Side-chain substitutions in a minibinder against a DUF4178 domain

Burying a carboxylate costs it its water, and the site addressed here, on a DUF4178 domain-containing protein from Chromatiaceae, is rich in them. It consists largely of loops in which glutamates and aspartates surround a methionine and a tyrosine, so a binder must accommodate charged and nonpolar groups side by side. All structures and binding outcomes below come from computational prediction, not measurement.

Target sequence: MLTRLILPTLVPRAADYNVRNSPNLHIGDLVMLKITGKWKIIEMEQWDLKFIDEQGPGYFEFKSNNQGSFMFGYVEGEIDFRESESKHSRIEYSWIGQDEMDDASGRGYFEIVNDNEIYGEIFFHQGDSSWVKATKIK

Starting binder sequence: MKPKEFLKIIRKFHKESDEKSKKKIKKEFREFRKQRKKPGGDVTEEELEKFLKNFKDMPDFRKKVLKEFREVEKKN

The predicted pose of the binder on its target:
Amino acid sequence: MLTRLILPTLVPRAADYNVRNSPNLHIGDLVMLKITGKWKIIEMEQWDLKFIDEQGPGYFEFKSNNQGSFMFGYVEGEIDFRESESKHSRIEYSWIGQDEMDDASGRGYFEIVNDNEIYGEIFFHQGDSSWVKATKIK
Amino acid sequence: MKPKEFLKIIRKFHKESDEKSKKKIKKEFREFRKQRKKPGGDVTEEELEKFLKNFKDMPDFRKKVLKEFREVEKKN
Repeated sequence: MLTRLILPTLVPRAADYNVRNSPNLHIGDLVMLKITGKWKIIEMEQWDLKFIDEQGPGYFEFKSNNQGSFMFGYVEGEIDFRESESKHSRIEYSWIGQDEMDDASGRGYFEIVNDNEIYGEIFFHQGDSSWVKATKIK
Repeated sequence: MKPKEFLKIIRKFHKESDEKSKKKIKKEFREFRKQRKKPGGDVTEEELEKFLKNFKDMPDFRKKVLKEFREVEKKN
């Protein structure tokens, strides 16, 4: 009875030498590249642009280190995001921050609509939700 | 002073305040923003003084906010 033998399985196969003139692009890597940057909020379900921009241009920002931030109206937060496991061209996030003077937190997602547009939602823990449309800033 | 800088100052001293003071600061800030003629415009020292008139019963809060406002304005 063989208890130890597996060494021939470590020999490289001929197929391993045929590599790869095809880039091995992961869909998650593509969405993470495309979502990176700053996005001006152009519309939300719950709030008009006057409110969204009352303290400066409302925005979402996503960085290459899975961290981000947002601000609209009197709401702001820090984002932790990752690629969706279940849907292409989508990131999912959690956030923590402030709503005016109150501590606030929640979740959301964004999907790539095209090179310059994203669509998503923000959910407040035990609170409101709103869809969000945003466009790429410079 | 940019309005988000002003909000940050108020949040800072709201966080340090006791529960009764927190409720008053939240109420007065909401009234302040509703009464502003240019909600997205810079907060002037005149507007700050009007806001702080509502806090005569909280002199430490008034002093801290005024001091911080002026310190930030010197850097701008």

The 76-residue binder meets the site with its first two helices and a following loop. Each candidate carries substitutions in the binder and is compared with the parent, the best design up to that point.

1. P3F/L7F alters the first helix, where Pro3 rests against target Gln55 and Leu7 only grazes target Gln55, Tyr74, Glu100 and Met101. Predicted binding is essentially unchanged, and the parent stays. Phe3 reaches Tyr74 and Phe7 makes fuller contact with all of Leu7's neighbours, but binder Arg11 loses its hydrogen bonds to the target backbone. The added packing may be offset by that loss.

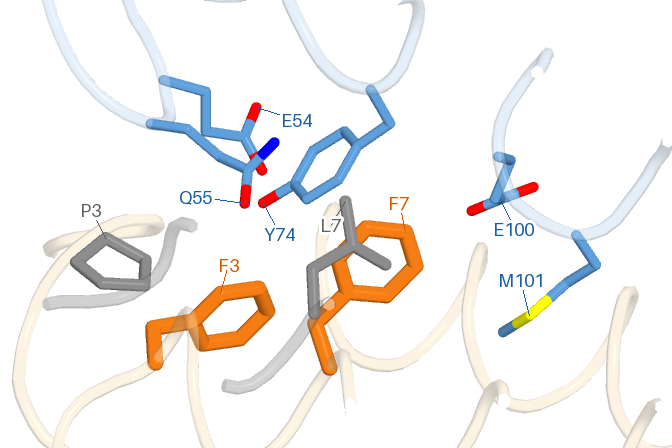
P3F/L7F, with old side chains in gray, new ones in orange and target residues, including Gln55, Tyr74, Glu100 and Met101, in blue. Only one of the repeated predictions is pictured each time, with dashes for its possible hydrogen bonds; only those that persist from model to model count as bonds in the text.

2. I10L/K26D replaces Ile10 in the first helix and Lys26 in the second. Both touch target Met101, and Lys26 also forms a salt bridge with target Asp102. Predicted affinity falls sharply, and no reliable binding pose emerges. An aspartate facing Asp102 would turn attraction into repulsion, although the leucine may share the blame.

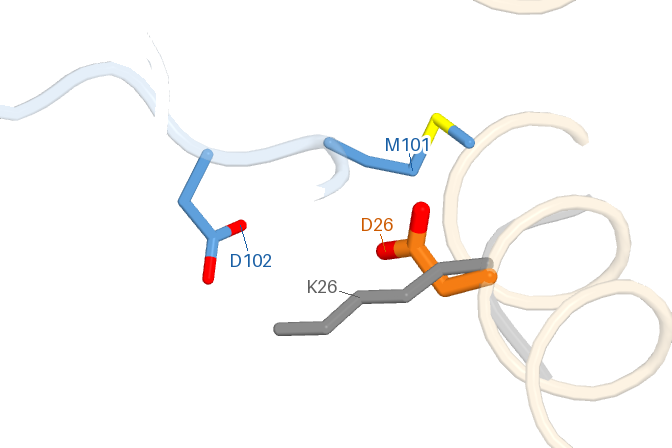
K26D overlaid on the parent's pose, beside target Met101 and Asp102.

3. R30F removes a second-helix arginine that forms a salt bridge with target Glu100. Predicted binding is much weaker, and the binder cannot be placed with confidence. A phenyl ring cannot balance a carboxylate's charge, which may be what this parent needs.

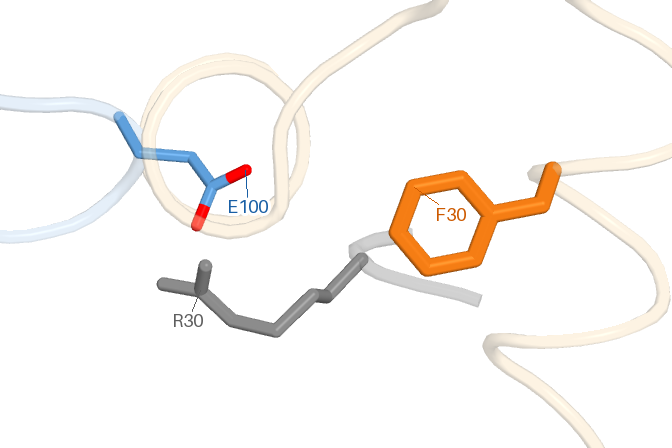
R30F overlaid on the parent's pose, beside target Glu100.

4. K26Q/P39N changes Lys26, the partner of target Met101 and Asp102, and the loop residue Pro39, which lies against target Glu54. Predicted binding is reduced and the pose is uncertain. Glutamine cannot form the salt bridge and asparagine may loosen the loop, but the effects are not separable.

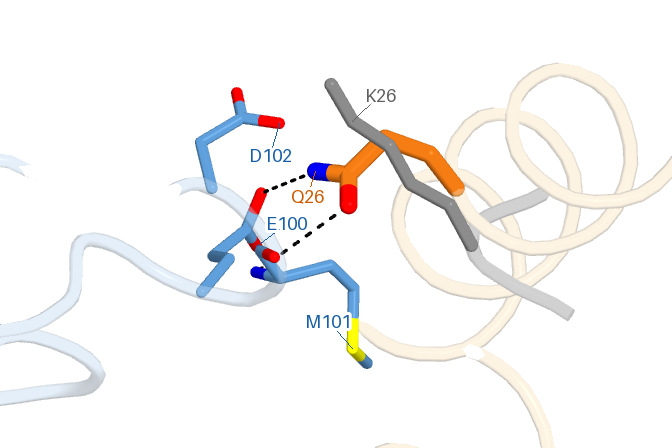
K26Q with target Glu100, Met101 and Asp102.

5. F29Y adds a hydroxyl to a second-helix ring that sits against target Tyr74, Glu100 and Met101. Predicted affinity rises, and this candidate becomes the parent. Tyr29 keeps the same neighbours, so the contacts offer no direct explanation. A ring with a polar edge plausibly suits a partly charged surface.

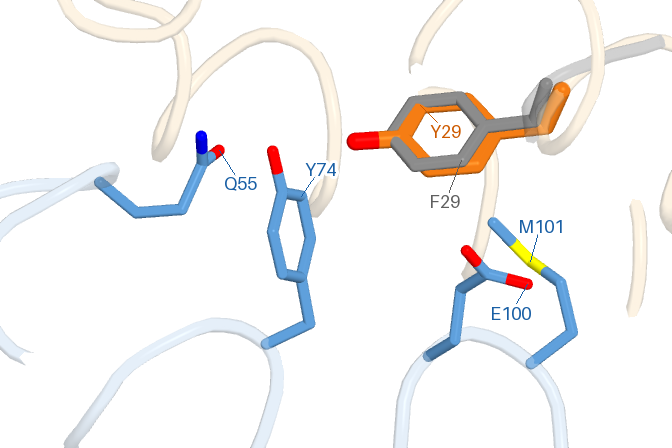
F29Y with target Gln55, Tyr74, Glu100 and Met101.

6. H14N/R33W replaces His14, which touches target Met101 from the first helix, and Arg33, which extends from the second to lie along target Tyr74 and pair with Glu100. The result is far weaker predicted binding, with no dependable pose. Tryptophan offers bulk without charge, while asparagine would cover less of the methionine; either could matter.

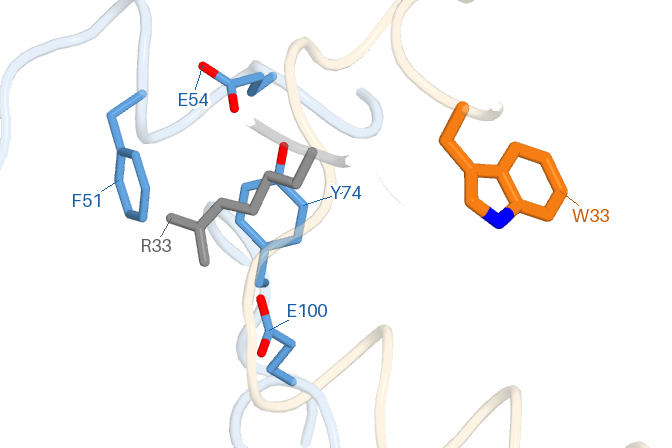
R33W overlaid on the parent's pose, near target Phe51, Glu54, Tyr74 and Glu100.

7. R11K/R33V again removes Arg33 from target Tyr74 and Glu100, this time together with Arg11. That first-helix arginine hydrogen-bonds to the backbone of target Tyr74 and Glu100, forms a salt bridge with Glu76, and touches Gln98 and Met101. Predicted affinity falls steeply, and the complex has no well-defined arrangement. Lysine lacks arginine's spread of hydrogen-bond donors, and valine is short and uncharged, so both positions probably suffer.

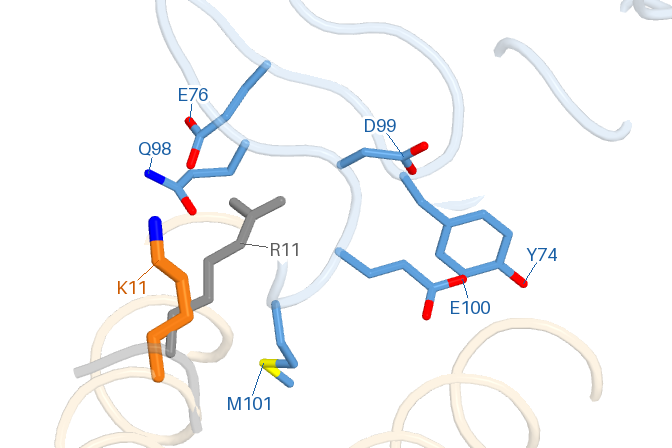
R11K with target Tyr74, Glu76, Gln98, Glu100 and Met101.

8. K4I/Y29F changes Lys4, which contacts target Gln55 and Met71 from the first helix, and reverts Tyr29, the ring against target Tyr74, Glu100 and Met101. Predicted binding is weaker. Both new residues keep their predecessors' neighbours. Losing the hydroxyl that helped in candidate 5 is a likely cause, leaving the effect of Ile4 unknown.

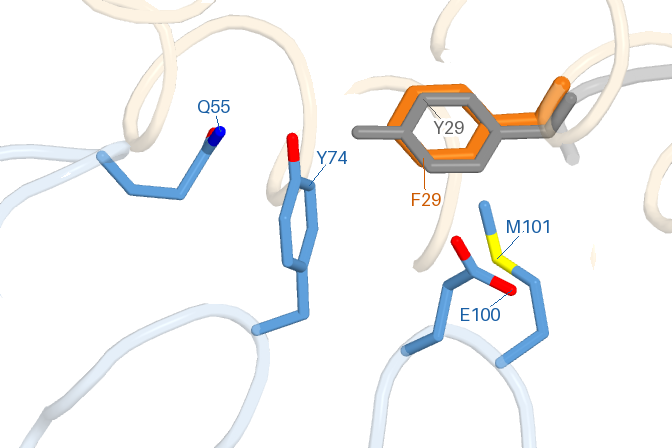
Y29F with target Gln55, Tyr74, Glu100 and Met101.

9. K4E/R11Q reverses the charge of Lys4, beside target Gln55 and Met71, and neutralizes Arg11, which links target Glu76 to the nearby backbone. Predicted affinity falls. Binder Glu4 merely brushes Gln55. Binder Gln11 keeps the Glu100 backbone hydrogen bond and the Met101 contact but loses Tyr74, Glu76 and Gln98. An amide seems to do only part of arginine's job, and the added negative charge may also hurt.

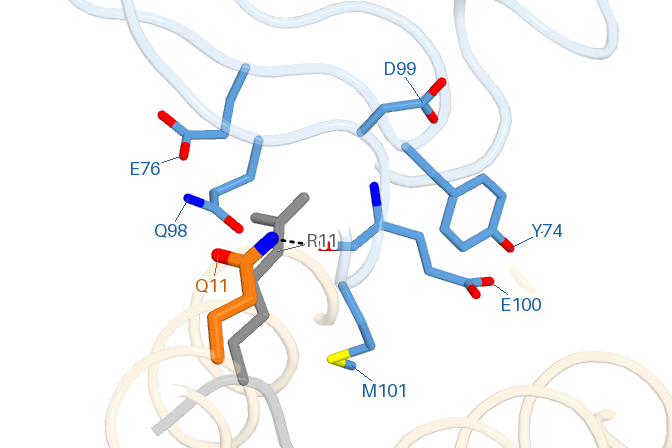
R11Q with target Tyr74, Glu76, Gln98, Glu100 and Met101.

10. F13L/E16Q changes Phe13 and Glu16, first-helix residues with no persistent contact with the target. Predicted binding is improved, and both substitutions pass into the new parent. Neither new residue engages the target, so the contacts do not explain the gain. Altered helix packing or less negative charge near an acidic site could contribute.

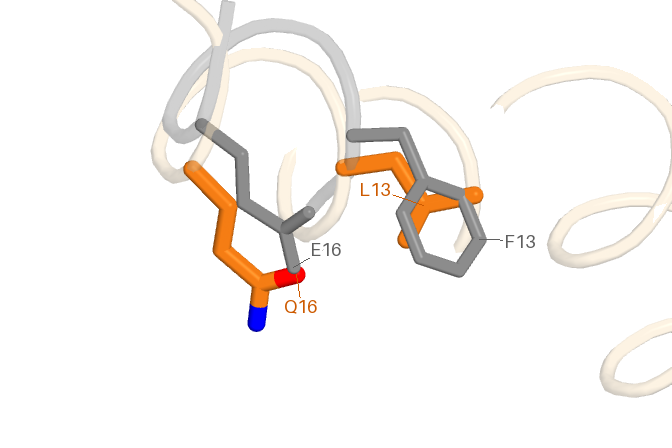
F13L/E16Q, with no target residue near enough to be drawn.

11. R33K keeps the charge on the side chain that lies along target Tyr74 and pairs with Glu100. Predicted binding is reduced. Lys33 retains the salt bridge and presses against both residues, so charge alone appears insufficient. Arginine's flat guanidinium group may fit better between an aromatic ring and a carboxylate.

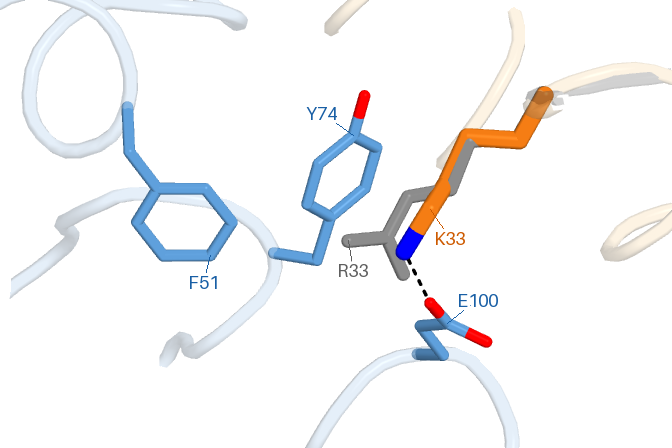
R33K with target Phe51, Tyr74 and Glu100.

12. R11K/R33K places lysine at both Arg11, the partner of target Glu76 and the nearby backbone, and Arg33, the partner of target Tyr74 and Glu100. Predicted affinity falls a long way, and no trustworthy pose remains. Because R33K alone costs less in the same parent, the further loss points to R11K. With charge conserved, arginine's shape and hydrogen bonding probably make the difference.

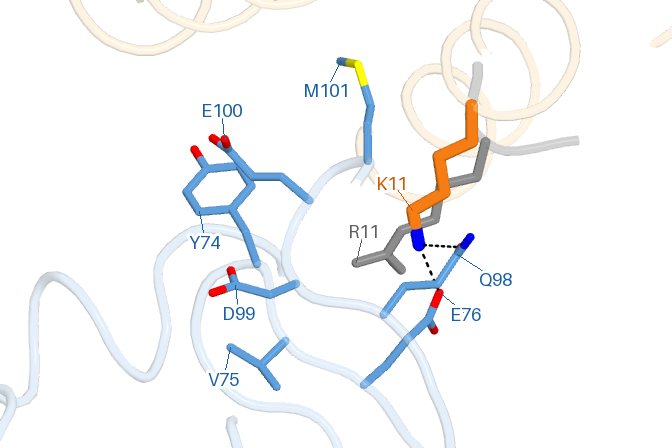
R11K with target Tyr74, Glu76, Gln98, Glu100 and Met101.

13. K8D/R30F changes Lys8, a first-helix residue in marginal contact with target Glu76, and Arg30, which forms a salt bridge with target Glu100. Predicted binding is stronger, and this candidate becomes the parent. Phe30 lies against Glu100, and a backbone hydrogen bond now joins the two. Asp8 sits close to the like charge of Glu76, which would normally be unfavourable. Since R30F alone caused a large predicted loss in candidate 3, its effect appears to depend on context, whether Asp8 or the substitutions adopted since. Neither change can be credited separately.

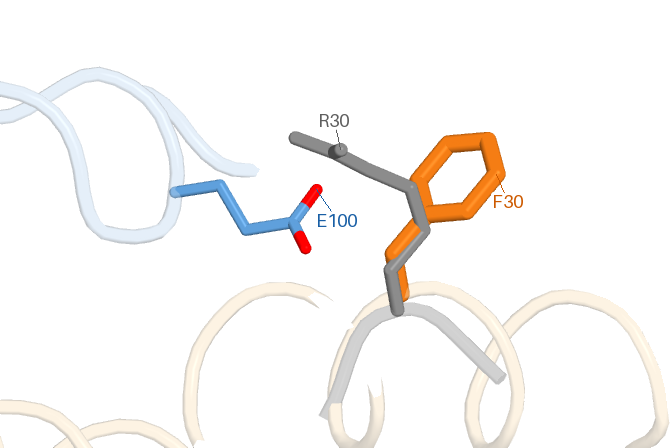
R30F with target Glu100.

14. K4L/R33I replaces Lys4, which in this parent pairs with target Glu76 as well as touching Gln55 and Met71, and Arg33, still against target Tyr74 and Glu100. Predicted binding is greatly reduced, and the binder's placement is unresolved. Each aliphatic residue removes a salt bridge, probably leaving the acidic surface poorly compensated.

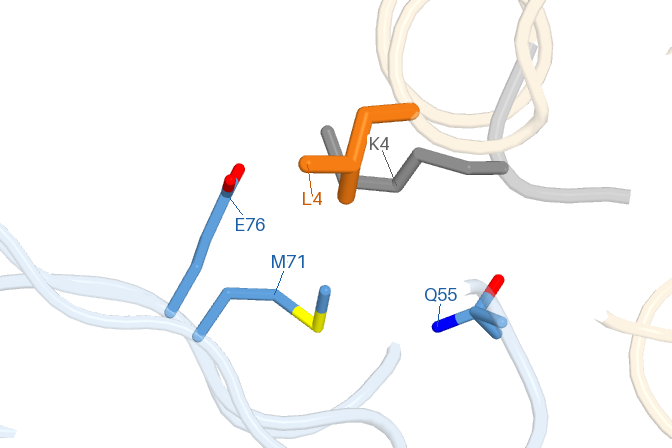
K4L with target Gln55, Met71 and Glu76.

15. R11L/K26Y exchanges Arg11, with its bonds to target Glu76 and the backbone, and Lys26, which lies over target Met101 and pairs with Asp102. Predicted affinity falls heavily, without a credible pose. Leucine's side chain cannot hydrogen-bond and tyrosine has no positive charge, so the loss may arise on either helix.

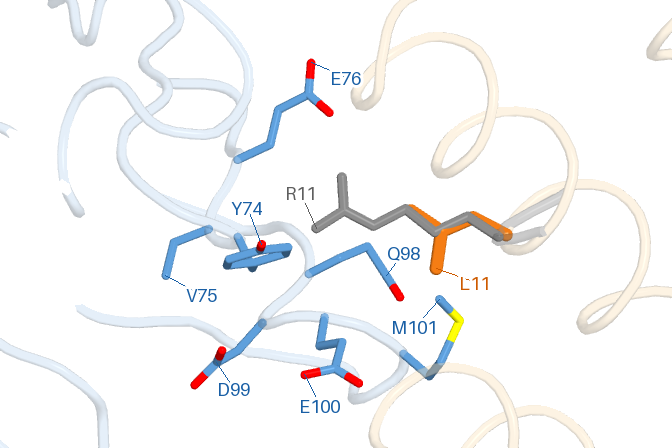
R11L overlaid on the parent's pose, near target Tyr74, Glu76, Gln98, Glu100 and Met101.

16. R11K/K26L alters the same partners of target Glu76 and Asp102, keeping a charge only at position 11. Much weaker binding is predicted, and the pose is again unreliable. Leucine might cover target Met101 but cannot pair with Asp102, and the R11K implicated in candidate 12 could itself account for much of the loss.

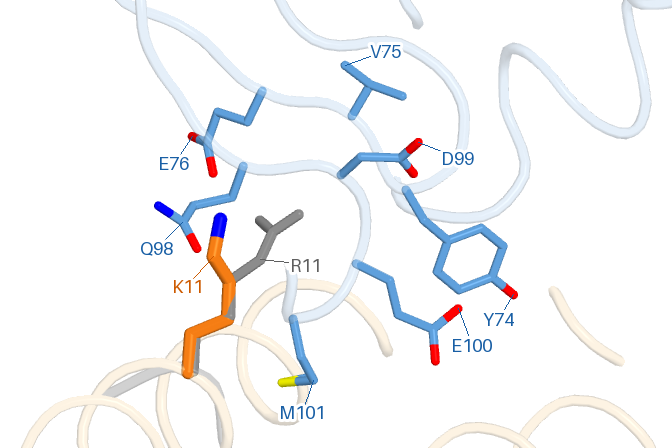
R11K overlaid on the parent's pose, near target Tyr74, Glu76, Gln98, Glu100 and Met101.

17. R11A truncates the arginine that spans target Tyr74, Glu76, Gln98, Glu100 and Met101. Predicted binding is far weaker. Ala11 only skims Glu100 and Met101, and the salt bridge and hydrogen bonds are gone. This single substitution isolates the importance of Arg11, most likely as an anchor among the target's loops.

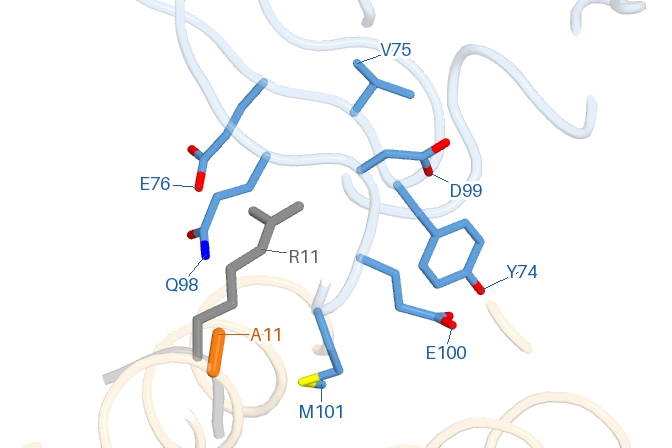
R11A with target Tyr74, Glu76, Gln98, Glu100 and Met101.

18. F30Y/P39S changes Phe30, set against target Glu100, and Pro39, which now touches target Glu54 and makes a backbone hydrogen bond with Gln55. Predicted affinity falls substantially. Tyr30 shifts to target Met101 and Asp102, hydrogen-bonding to the former's backbone and to the latter, and binder Tyr29 gains a hydrogen bond to Glu100. However, Ser39 has no lasting target contact, and binder Lys4 loses Met71 and Glu76. The binder appears to shift, and neither the new bonds nor the separation of its Asp8 from Glu76 makes up for what is lost.

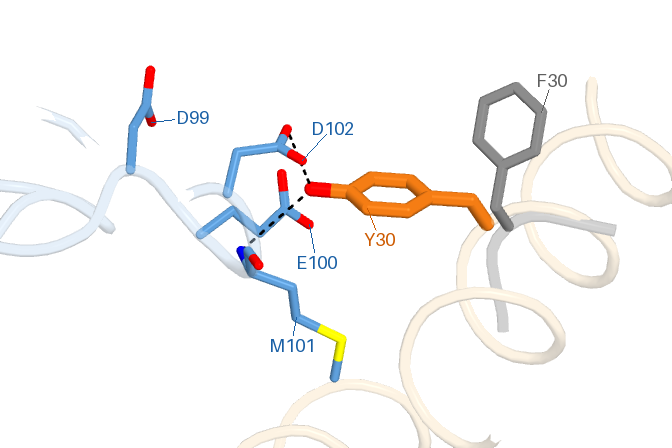
F30Y with the parent overlaid on the new pose, near target Asp99, Glu100, Met101 and Asp102.

19. R11K/K26Y replaces Arg11, bonded to target Glu76 and the backbone, and Lys26, against target Met101 and Asp102. Predicted binding is severely reduced, with no convincing pose. As in candidate 16, a poorer anchor at position 11 probably combines with the missing charge at position 26.

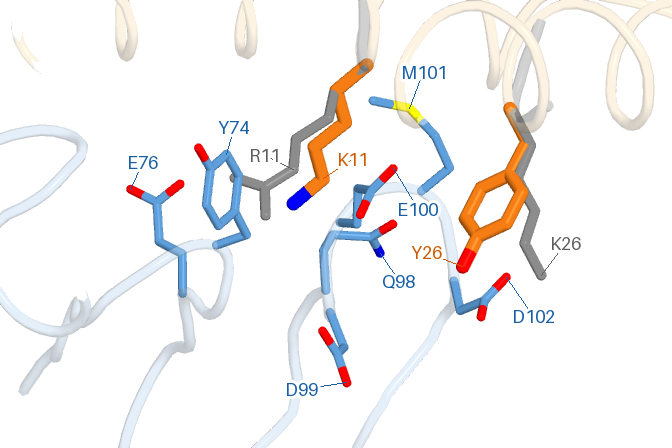
R11K/K26Y overlaid on the parent's pose, near target Tyr74, Glu76, Glu100, Met101 and Asp102.

The best design overall is candidate 13, which carries K8D/F13L/E16Q/F29Y/R30F. Its interface is modelled with confidence, and its predicted binding is much stronger than that of the starting binder.

Final binder sequence: MKPKEFLDIIRKLHKQSDEKSKKKIKKEYFEFRKQRKKPGGDVTEEELEKFLKNFKDMPDFRKKVLKEFREVEKKN

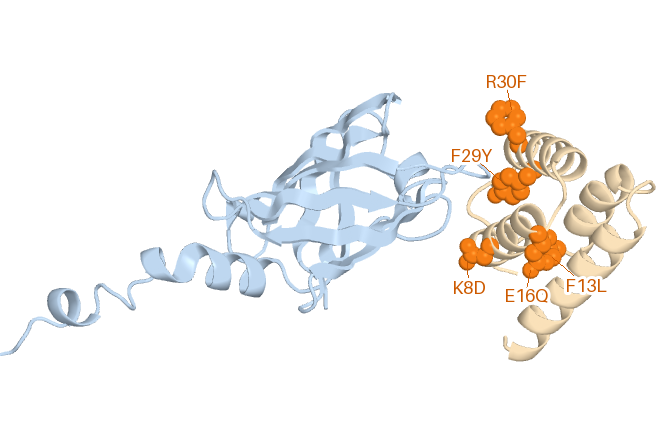
The final complex, with the target in pale blue, the binder in pale orange and side chains that differ from the start as orange spheres.

For this target, the predictions favor positive charges placed against the acidic groups, with nonpolar cover for target Met101 and Tyr74. Arginine is preferred at binder position 11, where it joins target Glu76 to the backbone of Tyr74 and Glu100, and at position 33, between target Tyr74 and Glu100. Lysine appears to be an inadequate replacement at either. Binder Lys26, facing target Asp102, and Lys4, near target Glu76, also look worth keeping, as do Ile10 and His14 on target Met101 and Pro39 beside target Glu54, though all were changed only in pairs.

Binder position 29 favors tyrosine over phenylalanine. Phenylalanine at position 30 is supported only alongside Asp8 in the later parent, and Leu13 and Gln16 are favored as a pair despite lying outside the interface. The predictions argue against shortening or neutralizing Arg11 and Arg33, against placing an acid opposite target Asp102, and against adding bulk or hydrogen bonds at the expense of existing anchoring contacts.